The site on this Flavobacterium DUF2947 family protein posed a mixed chemical problem. Aromatic and aliphatic side chains from its helices and strands lay beside a strongly acidic loop, so an antibody Fv had to cover greasy surface while supplying partners for carboxylates.

Target sequence: MLVNDLKDWKIKNEIKKEYNWQEDWNNNTIEAFEENVKPLTNWKAEDIVFFFWNKSSGIETTWSLICKYWISFLYEDEANIIVNPKSKNVIILSVNGSLAIAERE

Starting Fv: VH: EVKLVESGEGLVKPGGSLKLSCAASGFTFSSFGMSWVRQTPEKRLDWVAYITSSGSRQYYADTVKGRFTISRDNARNTLYLQMSSLKSEDTAMYYCTRYNLRPGLEGVGVWGTGTTVTVSS VL: DIVMTQSQKFMSTSVGDRVSVTCKASQNIGYYVAWYQQKSGQSPKVVIYSNEFRASGVPDRFTGSGSGTDFTLTISNVQSEDLAEYFCHQQFKRIQTFGGGTKLEIK

Predicted complex (target, then binder):
């Protein structure tokens, strides 16, 4: 289901990780997301999450689908934000390839 | 209903130019990347070009790089393909497609009706 | 570029049969394959994307399977409306490529 925007929440306390997601995306290292991104959270496979590929464009999906099909989710090469409603943590995959964990209010 | 309609068909001589348009409706055009794909008379499908949802980046097949330009006007819900230095091997039916094959997203993989480009003497 | 090979150009079947269309990628592409159906005089339409997901409105007799380099579109209980050409498509790399097509015919 298409989600229209990132209404009414603020991102703070961004902690950048020493990992470049675009390098693995460009090299087609299929397991890289599960090895480098998934362990940064305690999110469960069945968790419902929102994936945004820009401020006004997002979808509702599951954490397991993002982890399995991450290359397809990031294919448009734009800034990407993953929000889990059960968590204050937000995953940010920036257009320059940087990965960050942040908090939402 | 998601709908993509191409226009700009033409018969051109080798070395000529042509501009194709694709009118989009039934979805938020600015939320999706778009592609041009062509089908040759031999029925082969060739990807031509891709443009991101904002228009910030464009990618081209090697066979058209430097000759074709993909662009979009998000205010007018329109995708474009400017073709120049046309060759006989560019003869094909040209389709615009909505590019987003994310699992769980409805309307994934929508193709237009196509428009014909013929390059011959 | 990733070469997508559909080794059979034509396949014959009968209504009610089960048929499998195969596609081989020149390198490991994980699950990043789509399948398109094209009926005579029509635009291609997606039937399977990301290997295993059916597009909206596609009957459940269409299934996709495989991983890595070997992919299969299976049509169970073939119906007359399934007679078409089928193409595989990789979206693993930014430079996209299609298979050469497999035309499904009734005997």
């Amino acid at each position: 289901m298409l989600v229209n925007d990132l209404k009414d929440w603020k991102i703070k306390n961004e902690i950048k990780k020493e990992y470049n997601w675009q390098e693995d995306w460009n090299n087609n290292t299929i397991e890289a997301f599960e090895e480098n991104v998934k362990p940064l959270t305690n999110w469960k496979a069945e968790d419902i999450v929102f994936f945004f590929w820009n401020k006004s464009s997002g979808i509702e999906t599951t954490w397991s689908l993002i982890c399995k099909y991450w290359i397809s989710f990031l294919y448009e090469d734009e800034a990407n934000i993953i929000v889990n409603p059960k968590s204050k943590n937000v995953i940010i995959l920036s257009v320059n390839g940087s990965l960050a964990i942040a908090e939402r209010e | 209903e998601v709908k993509l309609v191409e226009s700009g068909e033409g018969l051109v001589k080798p070395g000529g130019s042509l501009k194709l348009s694709c009118a989009a409706s039934g979805f938020t055009f600015s939320s999706f990347g778009m592609s041009w794909v062509r089908q040759t008379p031999e029925k082969r499908l060739d990807w031509v070009a891709y443009i991101t949802s904002s228009g910030s980046r464009q990618y081209y097949a090697d066979t058209v790089k430097g000759r074709f330009t993909i662009s979009r006007d998000n205010a007018r819900n329109t995708l474009y393909l400017q073709m120049s230095s046309l060759k006989s091997e560019d003869t094909a039916m040209y389709y615009c497609t909505r590019y987003n094959l994310r699992p769980g997203l409805e309307g994934v993989g929508v193709w237009g009706t196509g428009t014909t480009v013929t390059v011959s003497s | 570029d990733i070469v997508m090979t559909q080794s059979q150009k034509f396949m014959s079947t009968s209504v009610g049969d089960r048929v499998s269309v195969t596609c081989k990628a020149s390198q490991n592409i994980g699950y990043y394959v789509a399948w398109y159906q094209q009926k005579s005089g029509q635009s291609p339409k997606v039937v399977i994307y990301s290997n295993e997901f059916r597009a909206s409105g596609v009957p459940d007799r269409f299934t996709g399977s495989g991983s890595g380099t070997d992919f299969t579109l299976t049509i169970s209980n073939v119906q007359s409306e399934d007679l078409a050409e089928y193409f595989c498509h990789q979206q693993f790399k930014r430079i996209q490529t299609f298979g050469g097509g497999t035309k499904l015919e009734i005997k």

The structures and binding effects described here all came from computation, with nothing measured. Binder residues are marked HC (heavy chain) or LC (light chain), and all others belong to the target. Numbering is sequential along each chain, and the parent is the best design up to that point.

Initially, CDR-H3 lay against F51, W53, I59, L65, Y69 and F73, CDR-H2 faced D77 and E78, and the light chain covered K68 through S72 and reached W25 and N28.

## Variant 1: CDR-H3 and CDR-L3

With HC P103->M and LC Q96->L, predicted binding was weaker. The proline had nestled against L65, Y69 and F73, whereas methionine only grazed S72. LC position 96 lost a marginal contact with Y75. New CDR-H2 hydrogen bonds to the acidic loop apparently could not compensate for the vacated hydrophobic patch, though neither substitution was tested alone.

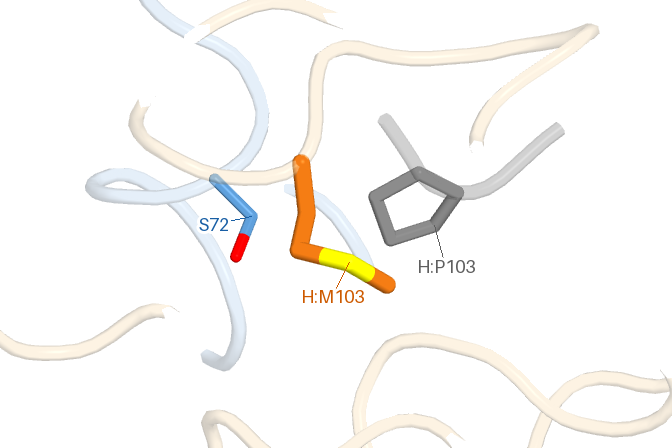
HC P103->M near target S72, with the old binder laid onto the new pose; in close-ups the old side chain is gray, the new one orange and target residues blue. Each close-up shows one of several predicted models, with close polar atoms joined by dashes; some don't hold up in repeat predictions, and the text doesn't count them.

## Variant 2: two aromatic residues

The modelled interface improved with HC Y99->E and LC F92->L. The tyrosine had made no consistent target contact, but glutamate lay against Y75 and hydrogen-bonded to it. Leucine kept the phenylalanine's contacts with N28 and I71 while releasing I30. HC T52 and HC Y59 also gained hydrogen bonds to D77 and E76, respectively. Engaging Y75 plausibly helped, but the credit belonged to the pair, and both were carried forward.

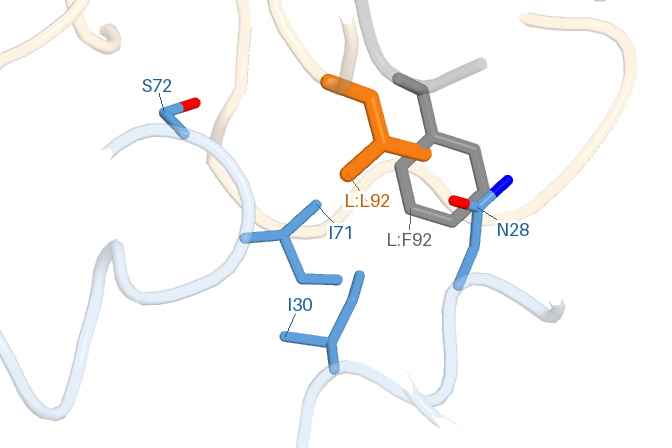
LC F92->L with target N28, I30, I71 and S72.

## Variant 3: CDR-H1 and CDR-H3

Combining HC S31->L with HC G104->A made predicted binding much weaker. Serine had hydrogen-bonded to S57 and, through its backbone, to W53; leucine, which has no hydroxyl, merely brushed both. HC position 104 was peripheral before and after. Lost hydrogen bonds were one possible cause, and reduced loop flexibility without the glycine was another.

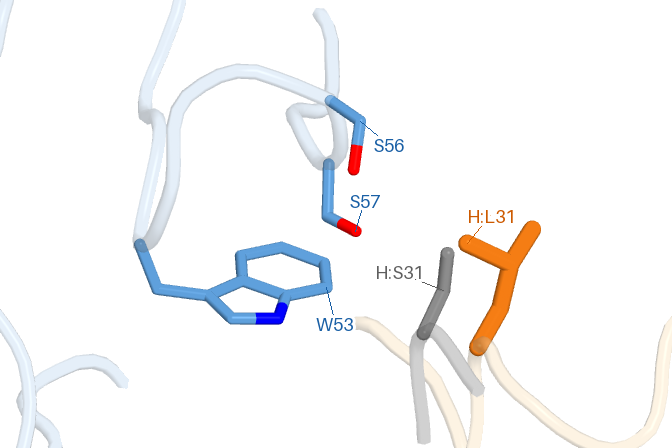
HC S31->L beside target W53, S56 and S57.

## Variant 4: HC 102 and LC 95

Predicted binding was reduced by HC R102->I together with LC I95->P. The CDR-H3 arginine had stretched across F51, I59, F73 and Y75 and hydrogen-bonded to the F73 backbone. Isoleucine reached only W53 and F73. LC position 95 stayed off the target, but nearby LC K93 lost its hold on W25, so the proline may have reshaped CDR-L3. This variant could not separate the two effects.

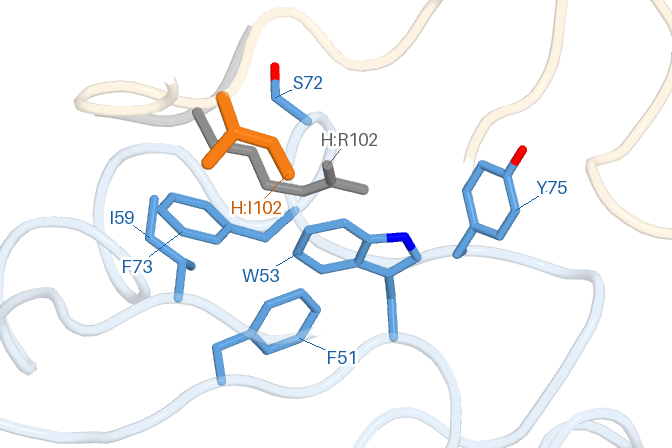
HC R102->I among target F51, W53, I59, S72, F73 and Y75.

## Variant 5: LC 94

On its own, LC R94->I was expected to reduce affinity. Direct contacts explained little, as the arginine had no stable partner in the parent and isoleucine only skimmed E76. However, LC K93 lost hydrogen bonds to N28 and the W25 backbone. The arginine may have supported the CDR-L3 conformation or offered favorable charge near the acidic loop.

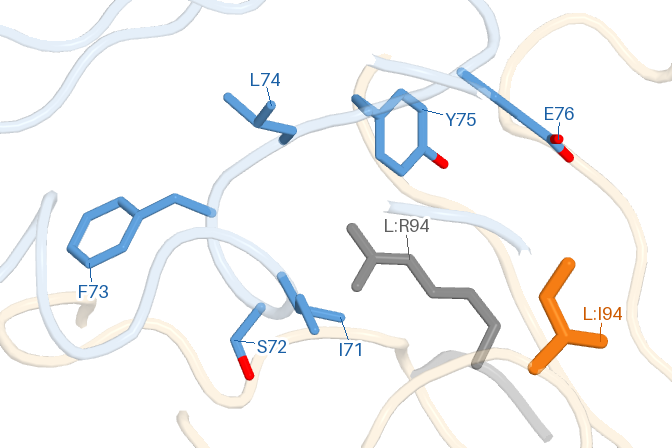
LC R94->I near target I71 through E76.

## Variant 6: CDR-H3 and CDR-L2

The modelled interface deteriorated with HC R102->W and LC F53->H. Tryptophan covered W53, I59, S72 and F73, but lacked the arginine's backbone hydrogen bond and its reach to F51 and Y75. The smaller, more polar histidine retained Y69 while losing L65. Hydrogen bonds around E76 also rearranged, leaving the cause ambiguous.

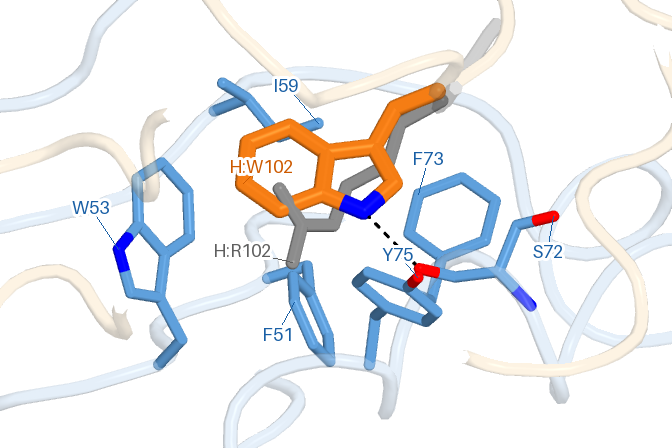
HC R102->W with target F51, W53, I59, S72, F73 and Y75.

## Variant 7: two light-chain charges

After LC E52->M and LC K93->Y, predicted binding was far weaker, and the complex could not be modelled reliably. In the parent, the glutamate had formed a salt bridge with K68 and a hydrogen bond with Y69. The lysine had lain along W25 and I71, hydrogen-bonding to N28 and the backbones of W25 and N26. The pair probably removed at least one important polar anchor.

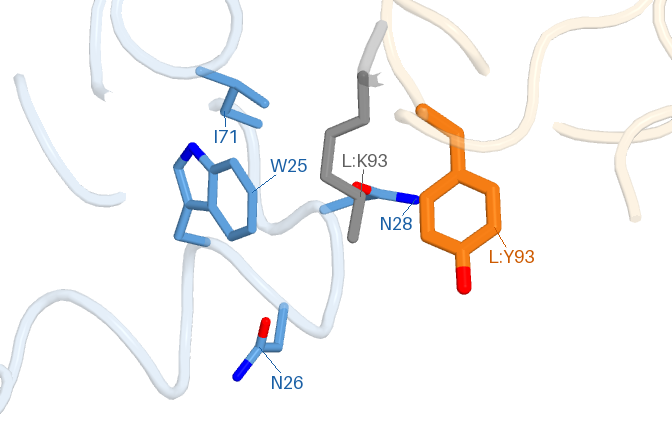
LC K93->Y near target W25, N26, N28 and I71, with the variant laid onto the earlier design's pose.

## Variant 8: CDR-L1

LC I29->S with LC Y31->L left predicted binding essentially unchanged. LC position 29 stayed at the fringe of I30, and leucine rested against K68 and Y69 as tyrosine had, suggesting that this contact did not need an aromatic ring. The parent was retained.

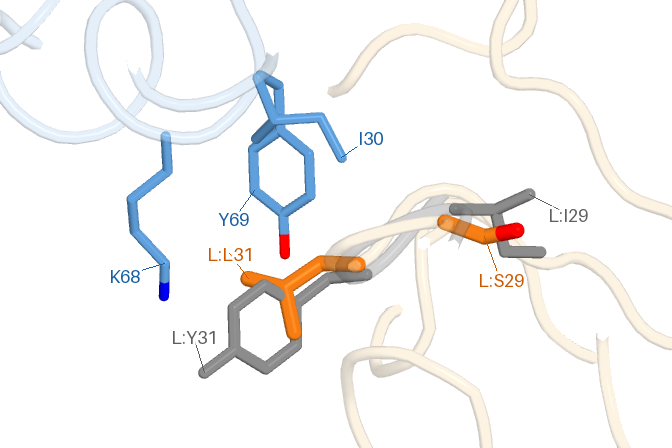
LC Y31->L and LC I29->S beside target I30, K68 and Y69.

## Variant 9: HC 102 and LC 30

HC R102->F plus LC G30->K was expected to reduce affinity sharply. Phenylalanine met the same residues as the earlier tryptophan and likewise lacked the bond to the F73 backbone. Lysine turned a glancing contact with I30 into a closer one and added a salt bridge to E31, while HC T52, HC Y59 and HC E99 each lost a contact. A rigid ring in CDR-H3 or the loss of a CDR-L1 glycine could have outweighed the new ion pair.

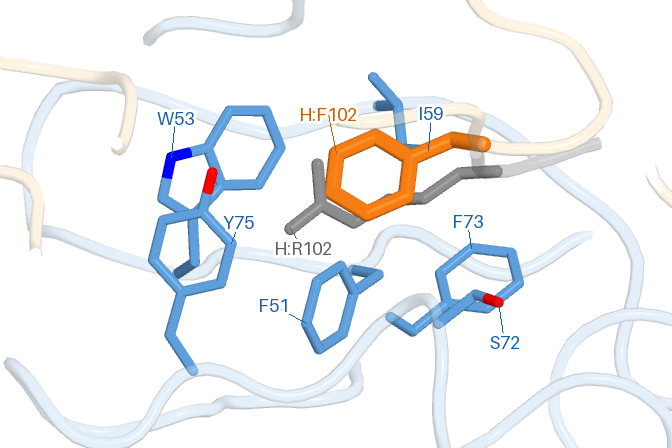
HC R102->F amid target F51, W53, I59, S72, F73 and Y75.

## Variant 10: HC 99

The single substitution HC E99->F gave weaker predicted binding. Glutamate had both touched and hydrogen-bonded to Y75, whereas phenylalanine scarcely reached it. Since the original tyrosine had also failed to engage Y75, this position seemed to suit a flexible polar side chain better than a ring.

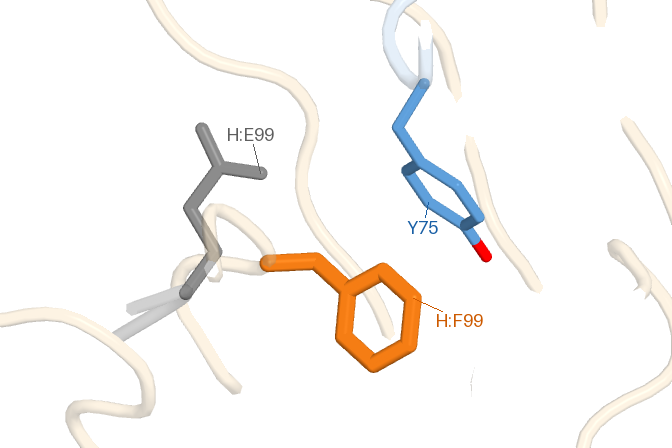
HC E99->F next to target Y75.

## Variant 11: HC 102

Predicted binding was improved by HC R102->I alone, and this variant became the parent. Isoleucine sat against S72 and F73, giving up the arginine's wider reach and backbone hydrogen bond. The contacts did not explain the gain, though a compact hydrophobe might have avoided the cost of burying a charge among nonpolar residues. The result also implicated LC I95->P in the decline of variant 4, which had contained the same isoleucine.

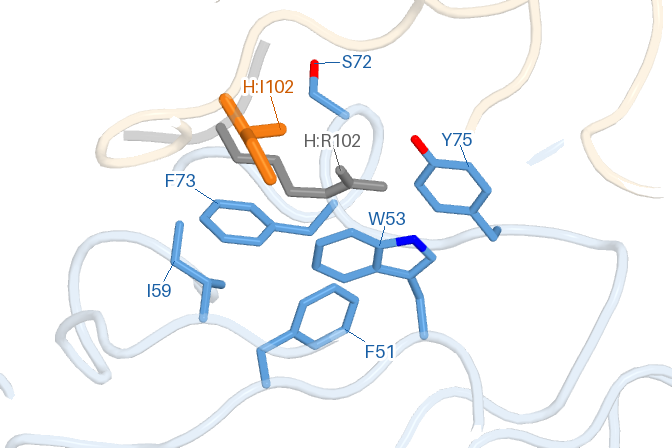
HC R102->I in relation to target F51, W53, I59, S72, F73 and Y75.

## Variant 12: LC 32

With LC Y32->L, the modelled interface was about as good as before, and the parent stayed. Tyrosine had contacted I30, Y69, I71 and S72 and hydrogen-bonded to the backbones of K68, W70 and I71. Leucine met only N28 and I71. Added packing by HC I102, HC P103 and LC Y31 may have offset the losses.

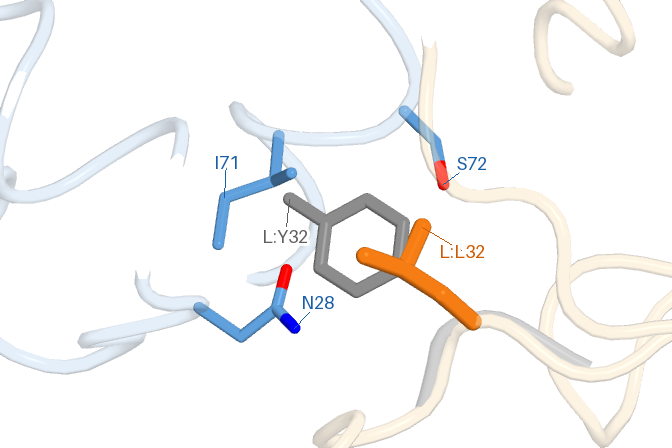
LC Y32->L near target N28, I71 and S72, with the old binder laid onto the new pose.

## Variant 13: CDR-H2 and CDR-L2

Predicted binding was effectively unchanged by HC S56->W and LC S50->Q, so neither was adopted. Tryptophan gave up the serine's hydrogen bond to D77 and hovered at the edge of E76, D77 and V95. Glutamine preserved the contacts with Y69 and added a hydrogen bond to S72. The effects may have been small or may have cancelled.

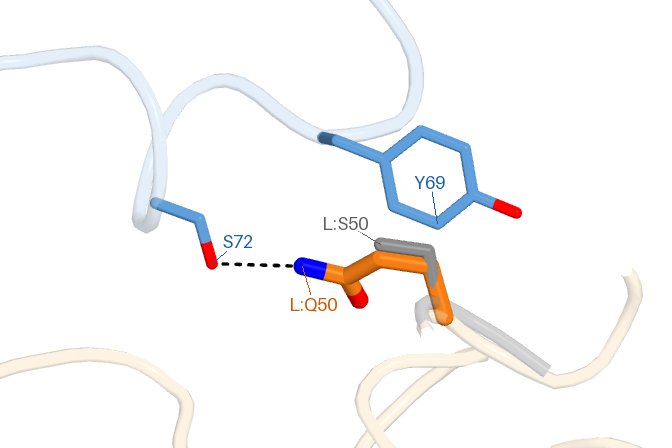
LC S50->Q with target Y69 and S72.

## Variant 14: HC 103

The modelled interface deteriorated severely with HC P103->G. Glycine abandoned the proline's packing against L65, Y69 and F73, keeping only faint contact with S72 and F73. The binder shifted, and although HC I102 reached more aromatic residues, CDR-H1 and CDR-H2 lost contacts. Together with the methionine variant, this suggested that proline both filled the patch and held CDR-H3 in shape.

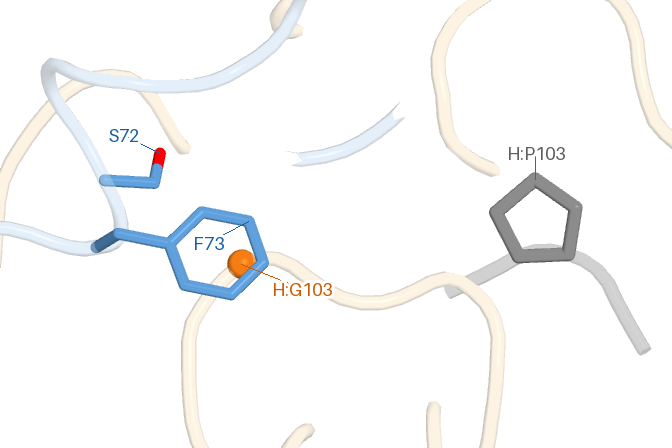
HC P103->G near target S72 and F73, with the old binder laid onto the new pose.

## Variant 15: CDR-H2

HC S53->Y and HC S56->K together made predicted binding stronger, and both were kept. Both serines had hydrogen-bonded to D77. The tyrosine retained its position's backbone bond to D77, spread over W53, N54, Y75 and D77, and hydrogen-bonded to N54 and the W53 backbone. Lysine only skirted E76, D77 and V95, though its charge might have complemented the loop. Tyrosine looked the likelier contributor but was not tested alone.

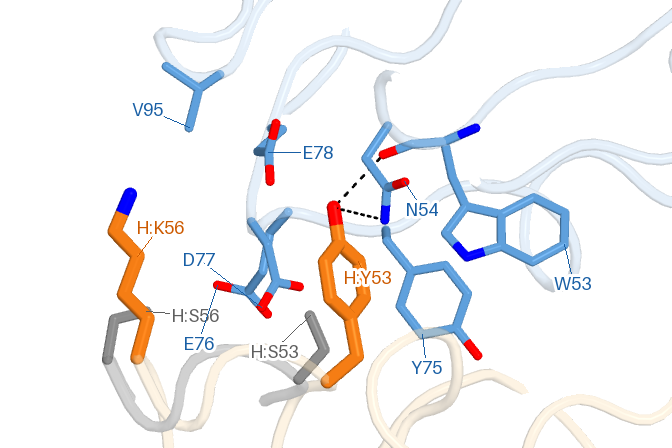
HC S53->Y and HC S56->K with target W53, N54, Y75, E76, D77, E78 and V95.

## What the target favored

Variant 15 was the best design, with a confidently modelled interface and far stronger predicted binding than the start. It carried HC S53->Y, HC S56->K, HC Y99->E, HC R102->I and LC F92->L.

Final Fv: VH: EVKLVESGEGLVKPGGSLKLSCAASGFTFSSFGMSWVRQTPEKRLDWVAYITYSGKRQYYADTVKGRFTISRDNARNTLYLQMSSLKSEDTAMYYCTRENLIPGLEGVGVWGTGTTVTVSS VL: DIVMTQSQKFMSTSVGDRVSVTCKASQNIGYYVAWYQQKSGQSPKVVIYSNEFRASGVPDRFTGSGSGTDFTLTISNVQSEDLAEYFCHQQLKRIQTFGGGTKLEIK

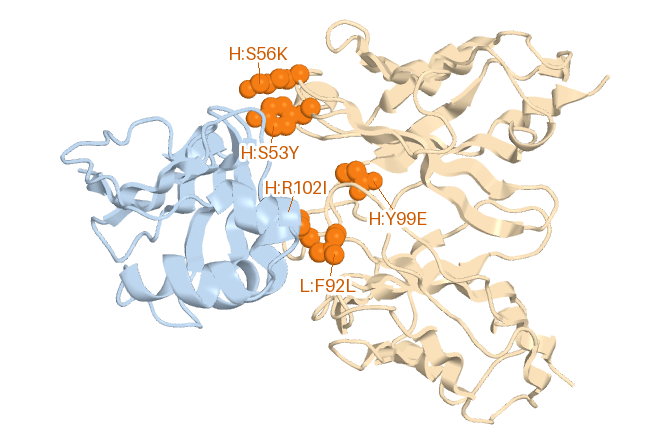
The whole final complex, with the target pale blue, the binder pale orange and side chains differing from the start as orange spheres.

The predictions favored compact hydrophobes around F73: proline at HC 103, which also covered L65 and Y69, and isoleucine at HC 102. Beside Y75 they preferred glutamate to phenylalanine at HC 99, and arginine beat isoleucine at LC 94, where it finally paired with E76. Tyrosine at HC 53 bridged the W53 strand and the acidic loop, whose E76 and D77 were met by HC T52, HC S54, HC R57 and HC Y59.

Evidence from paired substitutions supported keeping a small hydroxyl at HC 31, a hydrophobic ring at LC 53, an acid at LC 52 facing K68, and lysine at LC 93 near W25 and N28. LC 31 and LC 32 tolerated leucine. The predictions argued against replacing HC P103 or placing proline at LC 95 and, less firmly, against aromatic rings at HC 102 or replacing the glycines at HC 104 and LC 30.